Designing a minibinder against a tetratricopeptide repeat protein

The starting design is a helical minibinder of 83 residues, lying across the helices of a tetratricopeptide TPR_2 repeat protein from Methanohalobium. Every structure and binding effect described here is a computed estimate, and none has been tested experimentally.

Target sequence: MSTNQDNKNNDSINNEEQILLYEKLTNLSEYIENEQFEDALELCNGLLDKYPEYTPVMLSKANVLSFLERYDEALITYDKILELEPENSQVLYAKAITLSKLGNYHDSILILNDLISYDPDNSYYWIARGFNYYDLNQFHDALQDFESAQHLDPENEKLNELVNLLEKEAD

Starting binder: MTDEEIDELVRELENAPGNREKVRQAFRYLLHRAYERYAELRESGDPDVEGAKELFELVFRNYEAFIGRVRFGRNLEDLRDRR

Backbone model:
């Protein structure tokens, strides 16, 4: 059964690369949990040198760049992921939030409009769009979005406090 | 179960005060356990190793989505009137 032995050797080489990859992904999560973001970014870049289109690590890189407040670089990375996975809602959401952080509220709203259209039961999308409207001083639209989120998640105490605060401002 | 269904469940779990930290700890634990399970099954040559690989990748992918949402989602305490 030397043919099986040769296949095991080839599988071992692939398995050795796979176990090393997963070990590095575990280390990456620990860097993120410990807020060692420069170390996390270096590890992401090293992994992407070997696996240039491995979208979970591309997302980790974009998240880490956002933690470092390097939002323009994060947007570039999100766009590269979306070239590979155009309908990835998790990446679209992250891009919308990052655009909002940069003050690009209307572009963020356009993305969130699409996300809400596909998944109107996701309260995070309504909350995010509400904050964009709030930052645009469109307080009635912001309140409507936060109330839609509140309907989806009525036990969210912080959301209930937000709605109460905005009801005062809308008056 | 799809990634969207898992993401929805995670969002539901995190919405009470303190639950985000518990969910973070759960993801950290699950990722390490999934890695250890994969390594164990790989070492033994168990055919379930492909399932363990799929589980690790699922956990990692959803951990990254959770971290992105929790960290980037506007904190409800970040209202303009609190600036």
């Amino acid at each position: 059964m030397s043919t099986n032995q040769d296949n095991k050797n080839n599988d071992s080489i692939n398995n050795e690369e796979q176990i090393l990859l997963y070990e590095k992904l575990t280390n990456l999560s620990e860097y993120i949990e410990n807020e060692q973001f420069e170390d996390a970014l270096e590890l992401c870049n090293g992994l992407l040198d070997k696996y240039p289109e491995y979208t979970p690590v591309m997302l980790s890189k974009a998240n880490v760049l956002s933690f470092l407040e390097r939002y323009d670089e994060a947007l570039i990375t999100y766009d590269k992921i979306l070239e590979l996975e155009p309908e990835n809602s998790q990446v679209l959401y992250a891009k919308a939030i990052t655009l909002s952080k940069l003050g690009n509220y209307h572009d963020s709203i356009l993305i969130l409009n699409d996300l809400i259209s596909y998944d109107p039961d996701n309260s995070y999308y309504w909350i995010a769009r509400g904050f964009n409207y709030y930052d645009l001083n469109q307080f009635h639209d912001a309140l409507q979005d936060f109330e839609s989120a509140q309907h989806l998640d009525p036990e969210n105490e912080k959301l209930n406090e937000l709605v109460n605060l905005l009801e005062k401002e809308a008056d | 179960m799809t990634d969207e269904e898992i993401d929805e469940l995670v969002r539901e779990l995190e919405n009470a005060p303190g639950n985000r930290e518990k969910v973070r700890q759960a993801f950290r634990y699950l990722l390490h356990r999934a890695y250890e399970r994969y390594a164990e099954l790989r070492e033994s040559g168990d055919p379930d190793v492909e399932g363990a690989k799929e589980l690790f990748e699922l956990v990692f992918r959803n951990y990254e989505a959770f971290i992105g949402r929790v960290r980037f989602g506007r904190n409800l305490e970040d209202l303009r009137d609190r600036r």

The binder's second and third helices supply most of the interface. Its Tyr35, Tyr38, Phe56 and Phe60 cover the target's stretch from Gln18 to Leu25, while its Arg24 and Arg28 pair with target Glu33 and Glu30. Farther along, binder Phe72 settles against target Phe67 and Ile97, and the first and fourth helices reach the target's later repeats. Each candidate is compared with the baseline, the best design so far.

1. What happens with Glu77→Lys, in the binder's fourth helix? The substitution is predicted to be strongly deleterious, and the baseline stands. Glu77 forms a salt bridge with target Lys158, so the reversal would bring positive charges together. Repulsion is a plausible cause, although the candidate has no reliable modeled pose in which to check it.

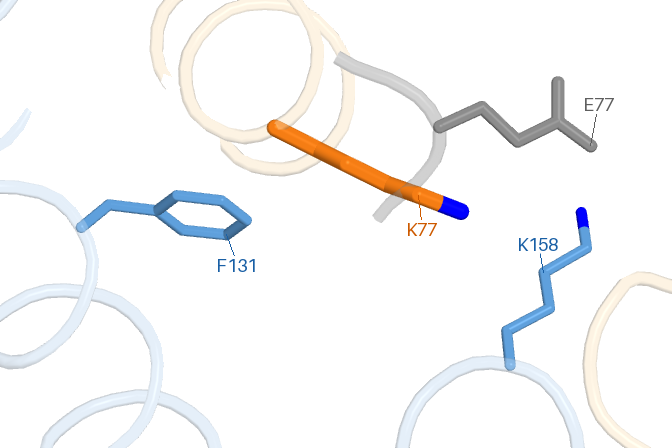
Glu77→Lys is overlaid on the baseline pose near target Phe131 and Lys158, with the old side chain gray, the new one orange and target residues blue. These views use one predicted model apiece and draw its polar contacts as dashes; the discussion ignores those that don't recur across predictions.

2. How do Lys53→Gln and Tyr63→Arg fare together in the third helix? This candidate ranks higher and becomes the baseline. Gln53 keeps the lysine's contact with target Tyr22 and adds a hydrogen bond to target Asn10. Arg63 preserves the tyrosine's hydrogen bond to the backbone of target Ser29, adds another to that serine, and turns a hydrogen bond with target Glu33 into a salt bridge. A positive side chain seems well suited to this acidic patch, but either substitution could account for the gain.

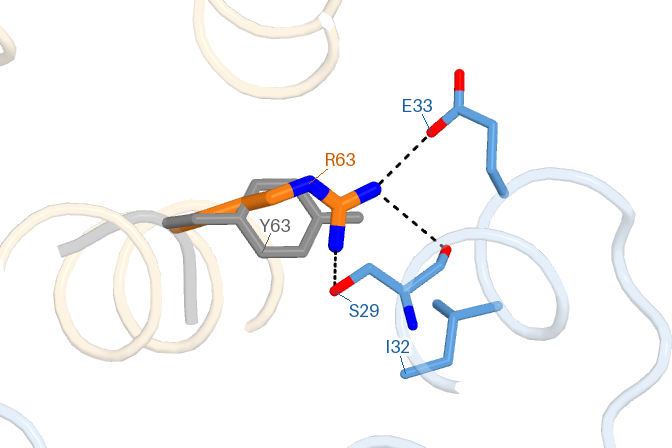
Tyr63→Arg is shown beside target Ser29, Ile32 and Glu33.

3. What about Arg42→Gln in the second helix, with Arg63→Leu and Arg69→Phe in the third? Together they are predicted to diminish binding sharply, so none is kept. Gln42 still touches target Asn15 and Ile19 but loses the hydrogen bond to the former. Leu63 only grazes target Ser29 and cannot reproduce the arginine's hydrogen bonds or its salt bridge to target Glu33. Phe69 adds target Tyr124 to an existing contact with Tyr93, while the binder's first helix loses its hold on target Tyr124 and Asp153. The polar losses at position 63 are a likely contributor, though they are not isolated here.

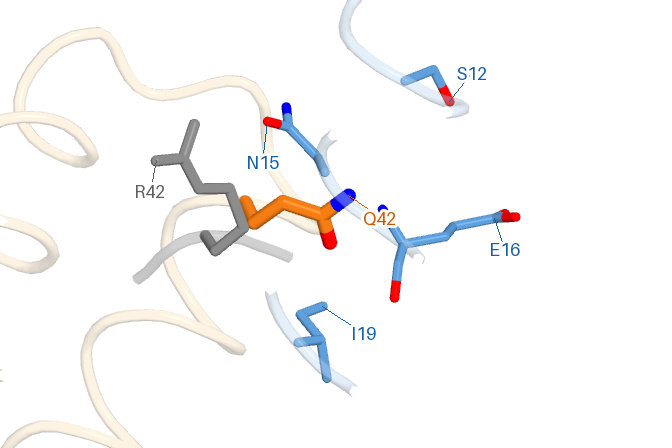
Arg42→Gln is shown with target Ser12, Asn15, Glu16 and Ile19.

4. Where does combining Arg28→Pro in the second helix with Asn62→Asp and Gly68→Gln in the third lead? The candidate ranks far lower and is set aside. Pro28 gives up the salt bridge to target Glu30, Asp62 loses the hydrogen bond to target Gln90, and Gln68 merely trades a faint touch on target Asn63 for one on Tyr93. The binder shifts, gaining a salt bridge from its Arg80 to target Glu161 but shedding first-helix contacts. Proline lacks a backbone amide hydrogen, so it may also disturb the helix.

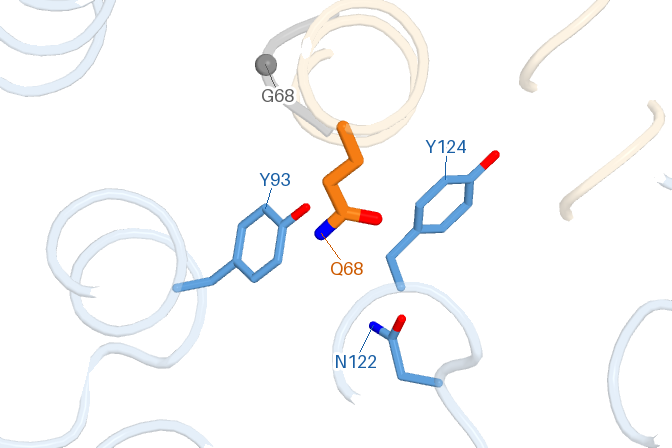
Gly68→Gln is shown near target Tyr93, Asn122 and Tyr124, with the old binder laid onto the new pose.

5. What do Asp3→Glu in the first helix and Tyr38→Arg in the second do? They are expected to hurt badly, leaving the baseline in place. Asp3 has no lasting contact with the target, whereas Tyr38 lies against target Gln18, Ile19 and Tyr22. Exchanging that broad ring for a flexible, charged chain is the likelier problem, but the pair yields no dependable pose to confirm it.

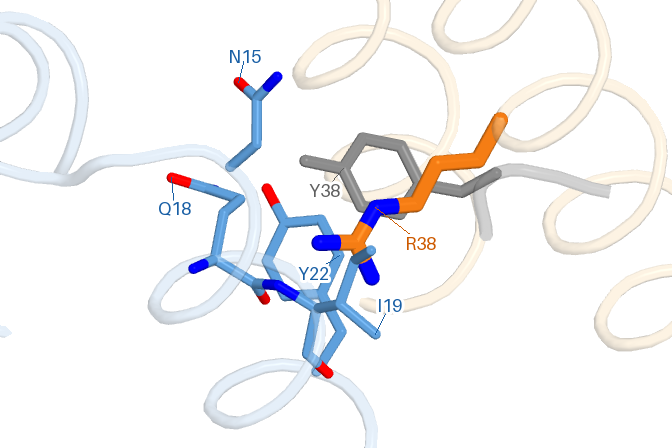
Tyr38→Arg is overlaid on the baseline pose beside target Asn15, Gln18, Ile19 and Tyr22.

6. How does Arg24→Lys, in the second helix, compare? It is predicted to be harmful and is not adopted. Arg24 makes a salt bridge with target Glu33, which the lysine scarcely reaches, and binder Arg28 loses its contact with that glutamate too. Since the charge is unchanged, arginine's longer reach and broad guanidinium group probably matter here.

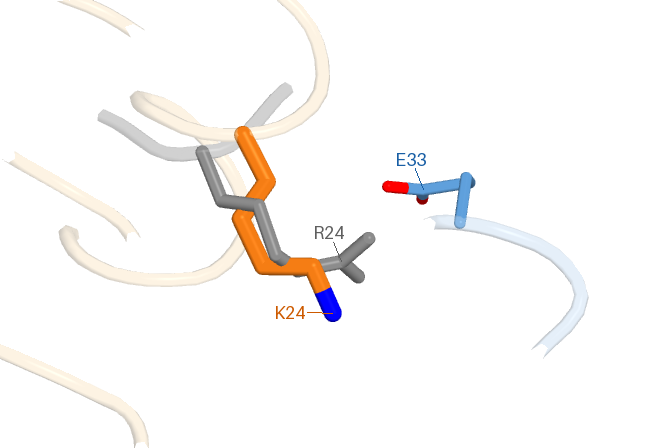
Arg24→Lys is shown opposite target Glu33.

7. What follows from Glu57→Gln and Glu64→Pro, both in the third helix? The pair is predicted to be highly deleterious and is dropped. Glu57 hydrogen-bonds to target Tyr22 but sits near the like charge of target Asp6, which glutamine could relieve. Glu64 touches target Leu59, hydrogen-bonds to target Ser60 and makes a backbone hydrogen bond to target Asn63. Proline in mid-helix could distort this whole segment, though the candidate's placement is too uncertain to tell.

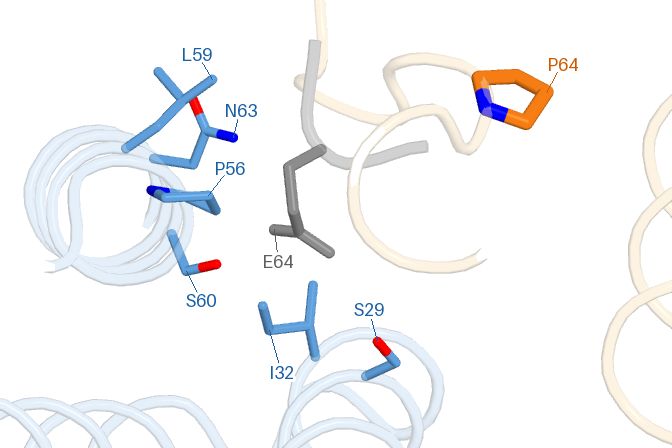
Glu64→Pro is overlaid on the baseline pose near target Ser29, Leu59, Ser60 and Asn63.

8. How does the design respond to Arg28→Tyr in the second helix and Glu77→Tyr in the fourth? It ranks much lower, and the baseline holds. The original residues form salt bridges with target Glu30 and Lys158, respectively, which neutral tyrosine cannot do. No trustworthy pose emerges, and the two possible losses cannot be weighed separately.

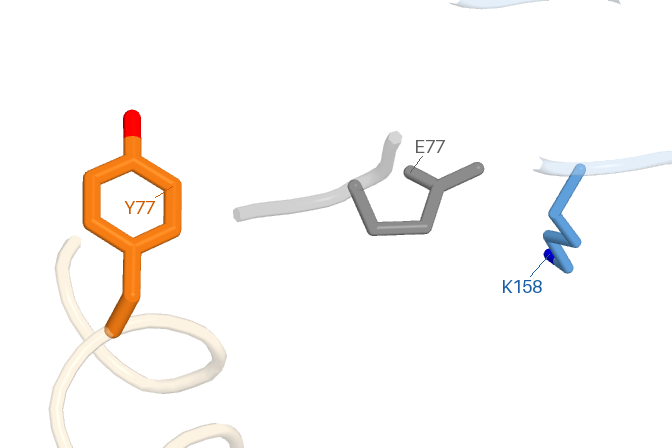
Glu77→Tyr is overlaid on the baseline pose next to target Lys158.

9. What comes of the third-helix neighbors Phe60→Lys and Arg61→Ala? They are predicted to diminish binding greatly and are discarded. Phe60 rests on target Leu25 and Pro56, while Arg61 only brushes target Thr3, Pro56 and Gln90. The model cannot place this candidate with confidence, but putting a charge where a ring covers nonpolar surface seems the more costly change.

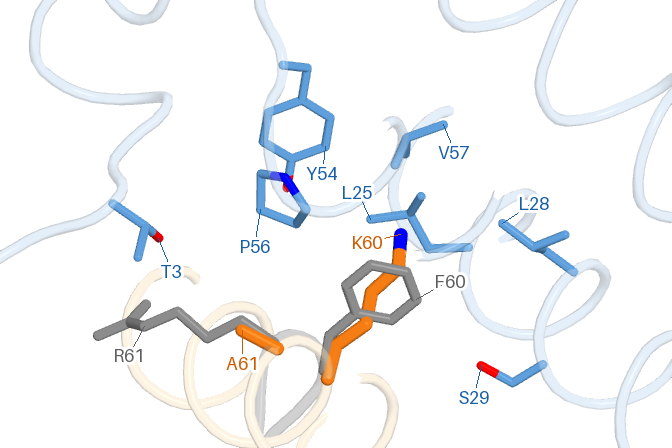
Phe60→Lys and Arg61→Ala are overlaid on the baseline pose near target Thr3, Leu25, Ser29 and Pro56.

10. What is the effect of Arg11→Lys in the first helix? It is predicted to be neutral, so the baseline stays. Arg11 leans on target Tyr124, whereas lysine finds no stable partner, and elsewhere binder Arg80 pairs with target Glu161. The Arg11 contact may count for little, or the new salt bridge may offset its loss.

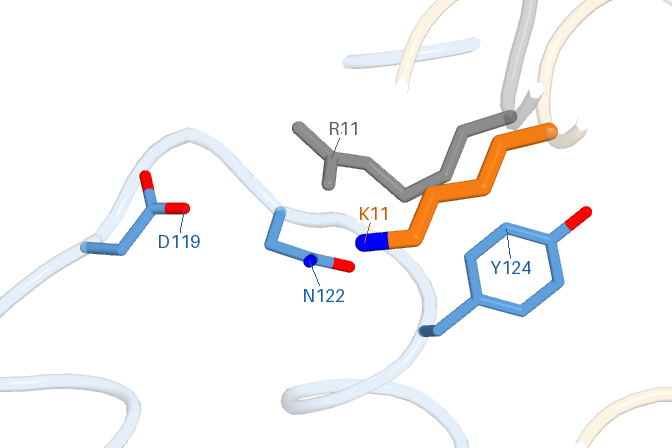
Arg11→Lys is shown near target Asp119, Asn122 and Tyr124.

11. What about Glu64→Arg in the third helix with Leu76→Gly in the fourth? This combination is expected to hurt severely and goes no further. Arginine brings a longer, positive chain to the site beside target Leu59 and Ser60. Leu76 only skims target Lys158 and Leu162, but glycine could loosen the helix carrying it. Without a credible pose, both explanations remain tentative.

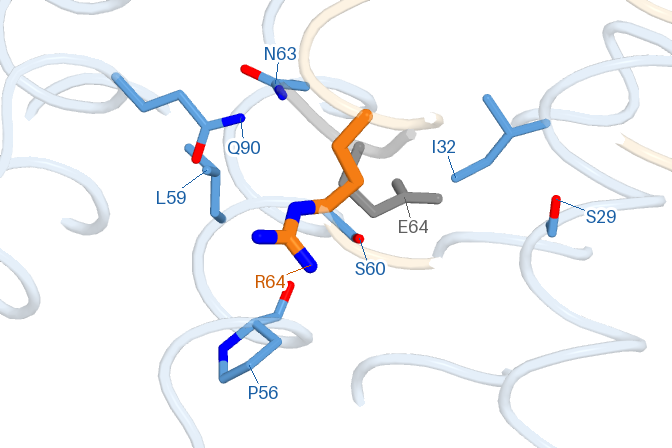
Glu64→Arg is shown among target Ser29, Ile32, Leu59, Ser60 and Asn63.

12. How do Asp3→Leu in the first helix and Arg61→Leu in the third turn out? They are predicted to be harmless but offer no clear gain, and are not retained. Position 3 still has no regular partner, while Leu61 firms up the contact with target Pro56. Binder Glu64 gains a hydrogen bond to target Asn63, and binder Arg80 pairs with target Glu161. The salt bridge from binder Glu77 to target Lys158 disappears, suggesting that the first candidate's trouble involves more than losing that bridge.

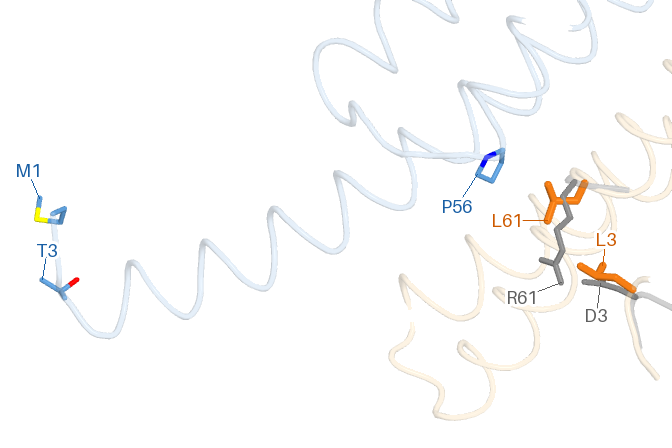
Arg61→Leu and Asp3→Leu are shown with target Met1, Thr3 and Pro56.

13. What does Phe60→Tyr do in the third helix? It is predicted to boost binding, and this candidate becomes the baseline. The ring stays against target Leu25 and Pro56, and the new hydroxyl allows a hydrogen bond to target Ser60. Elsewhere, binder Glu64 bonds to target Asn63, and binder Arg80 and Arg83 pair with target Glu161 and Glu169. This lone substitution earns the credit, probably because it adds a polar contact while preserving the nonpolar ones.

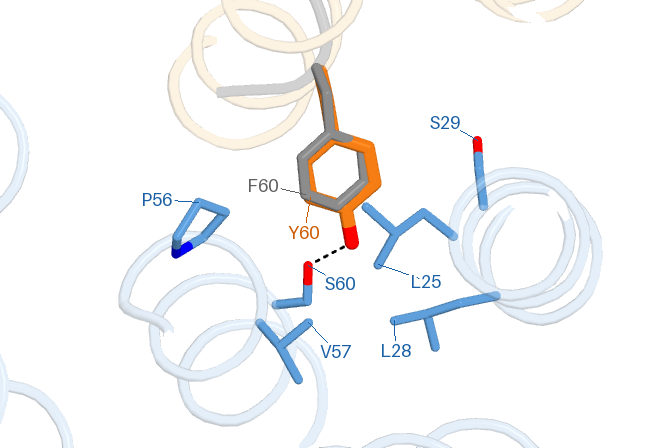
Phe60→Tyr is shown with target Leu25, Ser29, Pro56 and Ser60.

14. How do Asp7→Tyr in the first helix and Glu64→Tyr in the third compare? The candidate ranks far lower, so neither is carried forward. Position 7 loses a marginal contact with target Asn122. Tyr64 leaves target Leu59 and Ser60 for Ser29 and Ile32, hydrogen-bonding to the Ser29 backbone. Binder Arg63 no longer nestles against that serine, and the first helix lets go of target Tyr124, although binder Arg61 finds target Thr55 and Glu85. The large ring may crowd its neighbors, but its share of the decline is unknown.

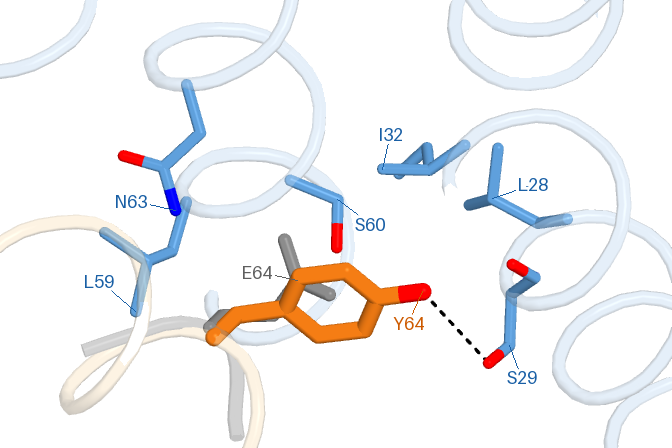
Glu64→Tyr is shown near target Ser29, Ile32, Leu59 and Ser60.

15. What results from Pro17→Lys in the first loop, Arg42→Ala in the second helix and Glu64→Ile in the third? The trio is predicted to be beneficial and becomes the baseline. Lys17 reaches target Glu155, where proline had no consistent contact. Ala42 stays against target Asn15 and Ile19, now hydrogen-bonding to the asparagine through the backbone. Ile64 gives up the glutamate's hydrogen bonds and lies against target Ser29 and Leu59. Binder His32, Ala39 and Glu57 gain contacts with target Thr26, Ile19 and Tyr54, respectively, while binder Arg11 and Glu14 release target Tyr124. Smaller nonpolar side chains may let the helices sit closer, though no substitution can be credited alone.

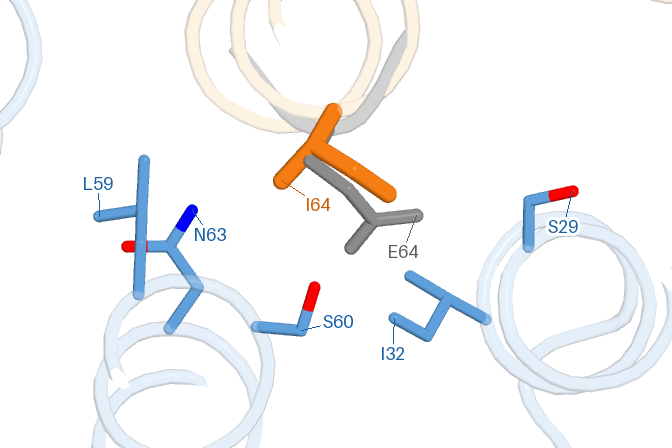
Glu64→Ile is shown among target Ser29, Ile32, Leu59, Ser60 and Asn63.

This last candidate is the best overall, ranking far higher than the start with a confidently predicted interface. It carries Pro17→Lys, Arg42→Ala, Lys53→Gln, Phe60→Tyr, Tyr63→Arg and Glu64→Ile.

Final binder: MTDEEIDELVRELENAKGNREKVRQAFRYLLHRAYERYAELAESGDPDVEGAQELFELVYRNRIAFIGRVRFGRNLEDLRDRR

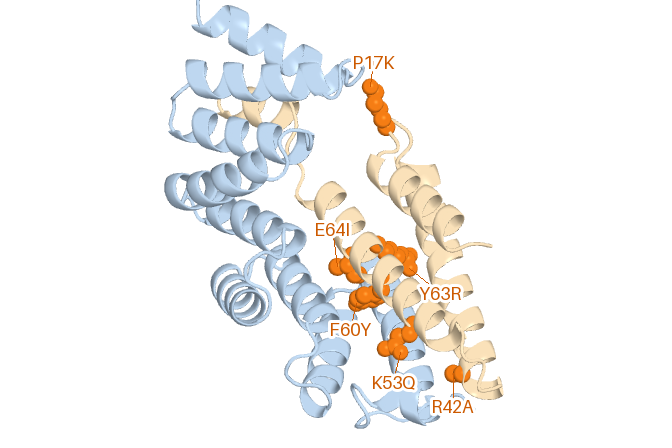
The final complex is shown with the target pale blue, the binder pale orange and side chains that differ from the start as orange spheres.

For this target, the predictions favor aromatic residues at binder positions 35, 38 and 56 over target Ile19, Tyr22 and Leu25, and tyrosine at 60, whose hydroxyl can reach target Ser60. They favor arginines at binder positions 24, 28 and 63 facing target Glu30 and Glu33. Compact nonpolar residues at 42 and 64 fit well, at least in combination with Lys17. Binder Phe72 against target Phe67 and Ile97, and Leu79 against target Phe131 and Leu162, persist from start to finish, though neither is varied. The first helix's contacts with target Tyr124 appear dispensable.

The clearest substitutions to avoid are lysine at binder position 77, near target Lys158, and lysine in place of Arg24. Evidence from combined substitutions also argues against charges replacing the rings at 38 and 60, proline or glycine replacing helical interface residues, and arginine or tyrosine at 64.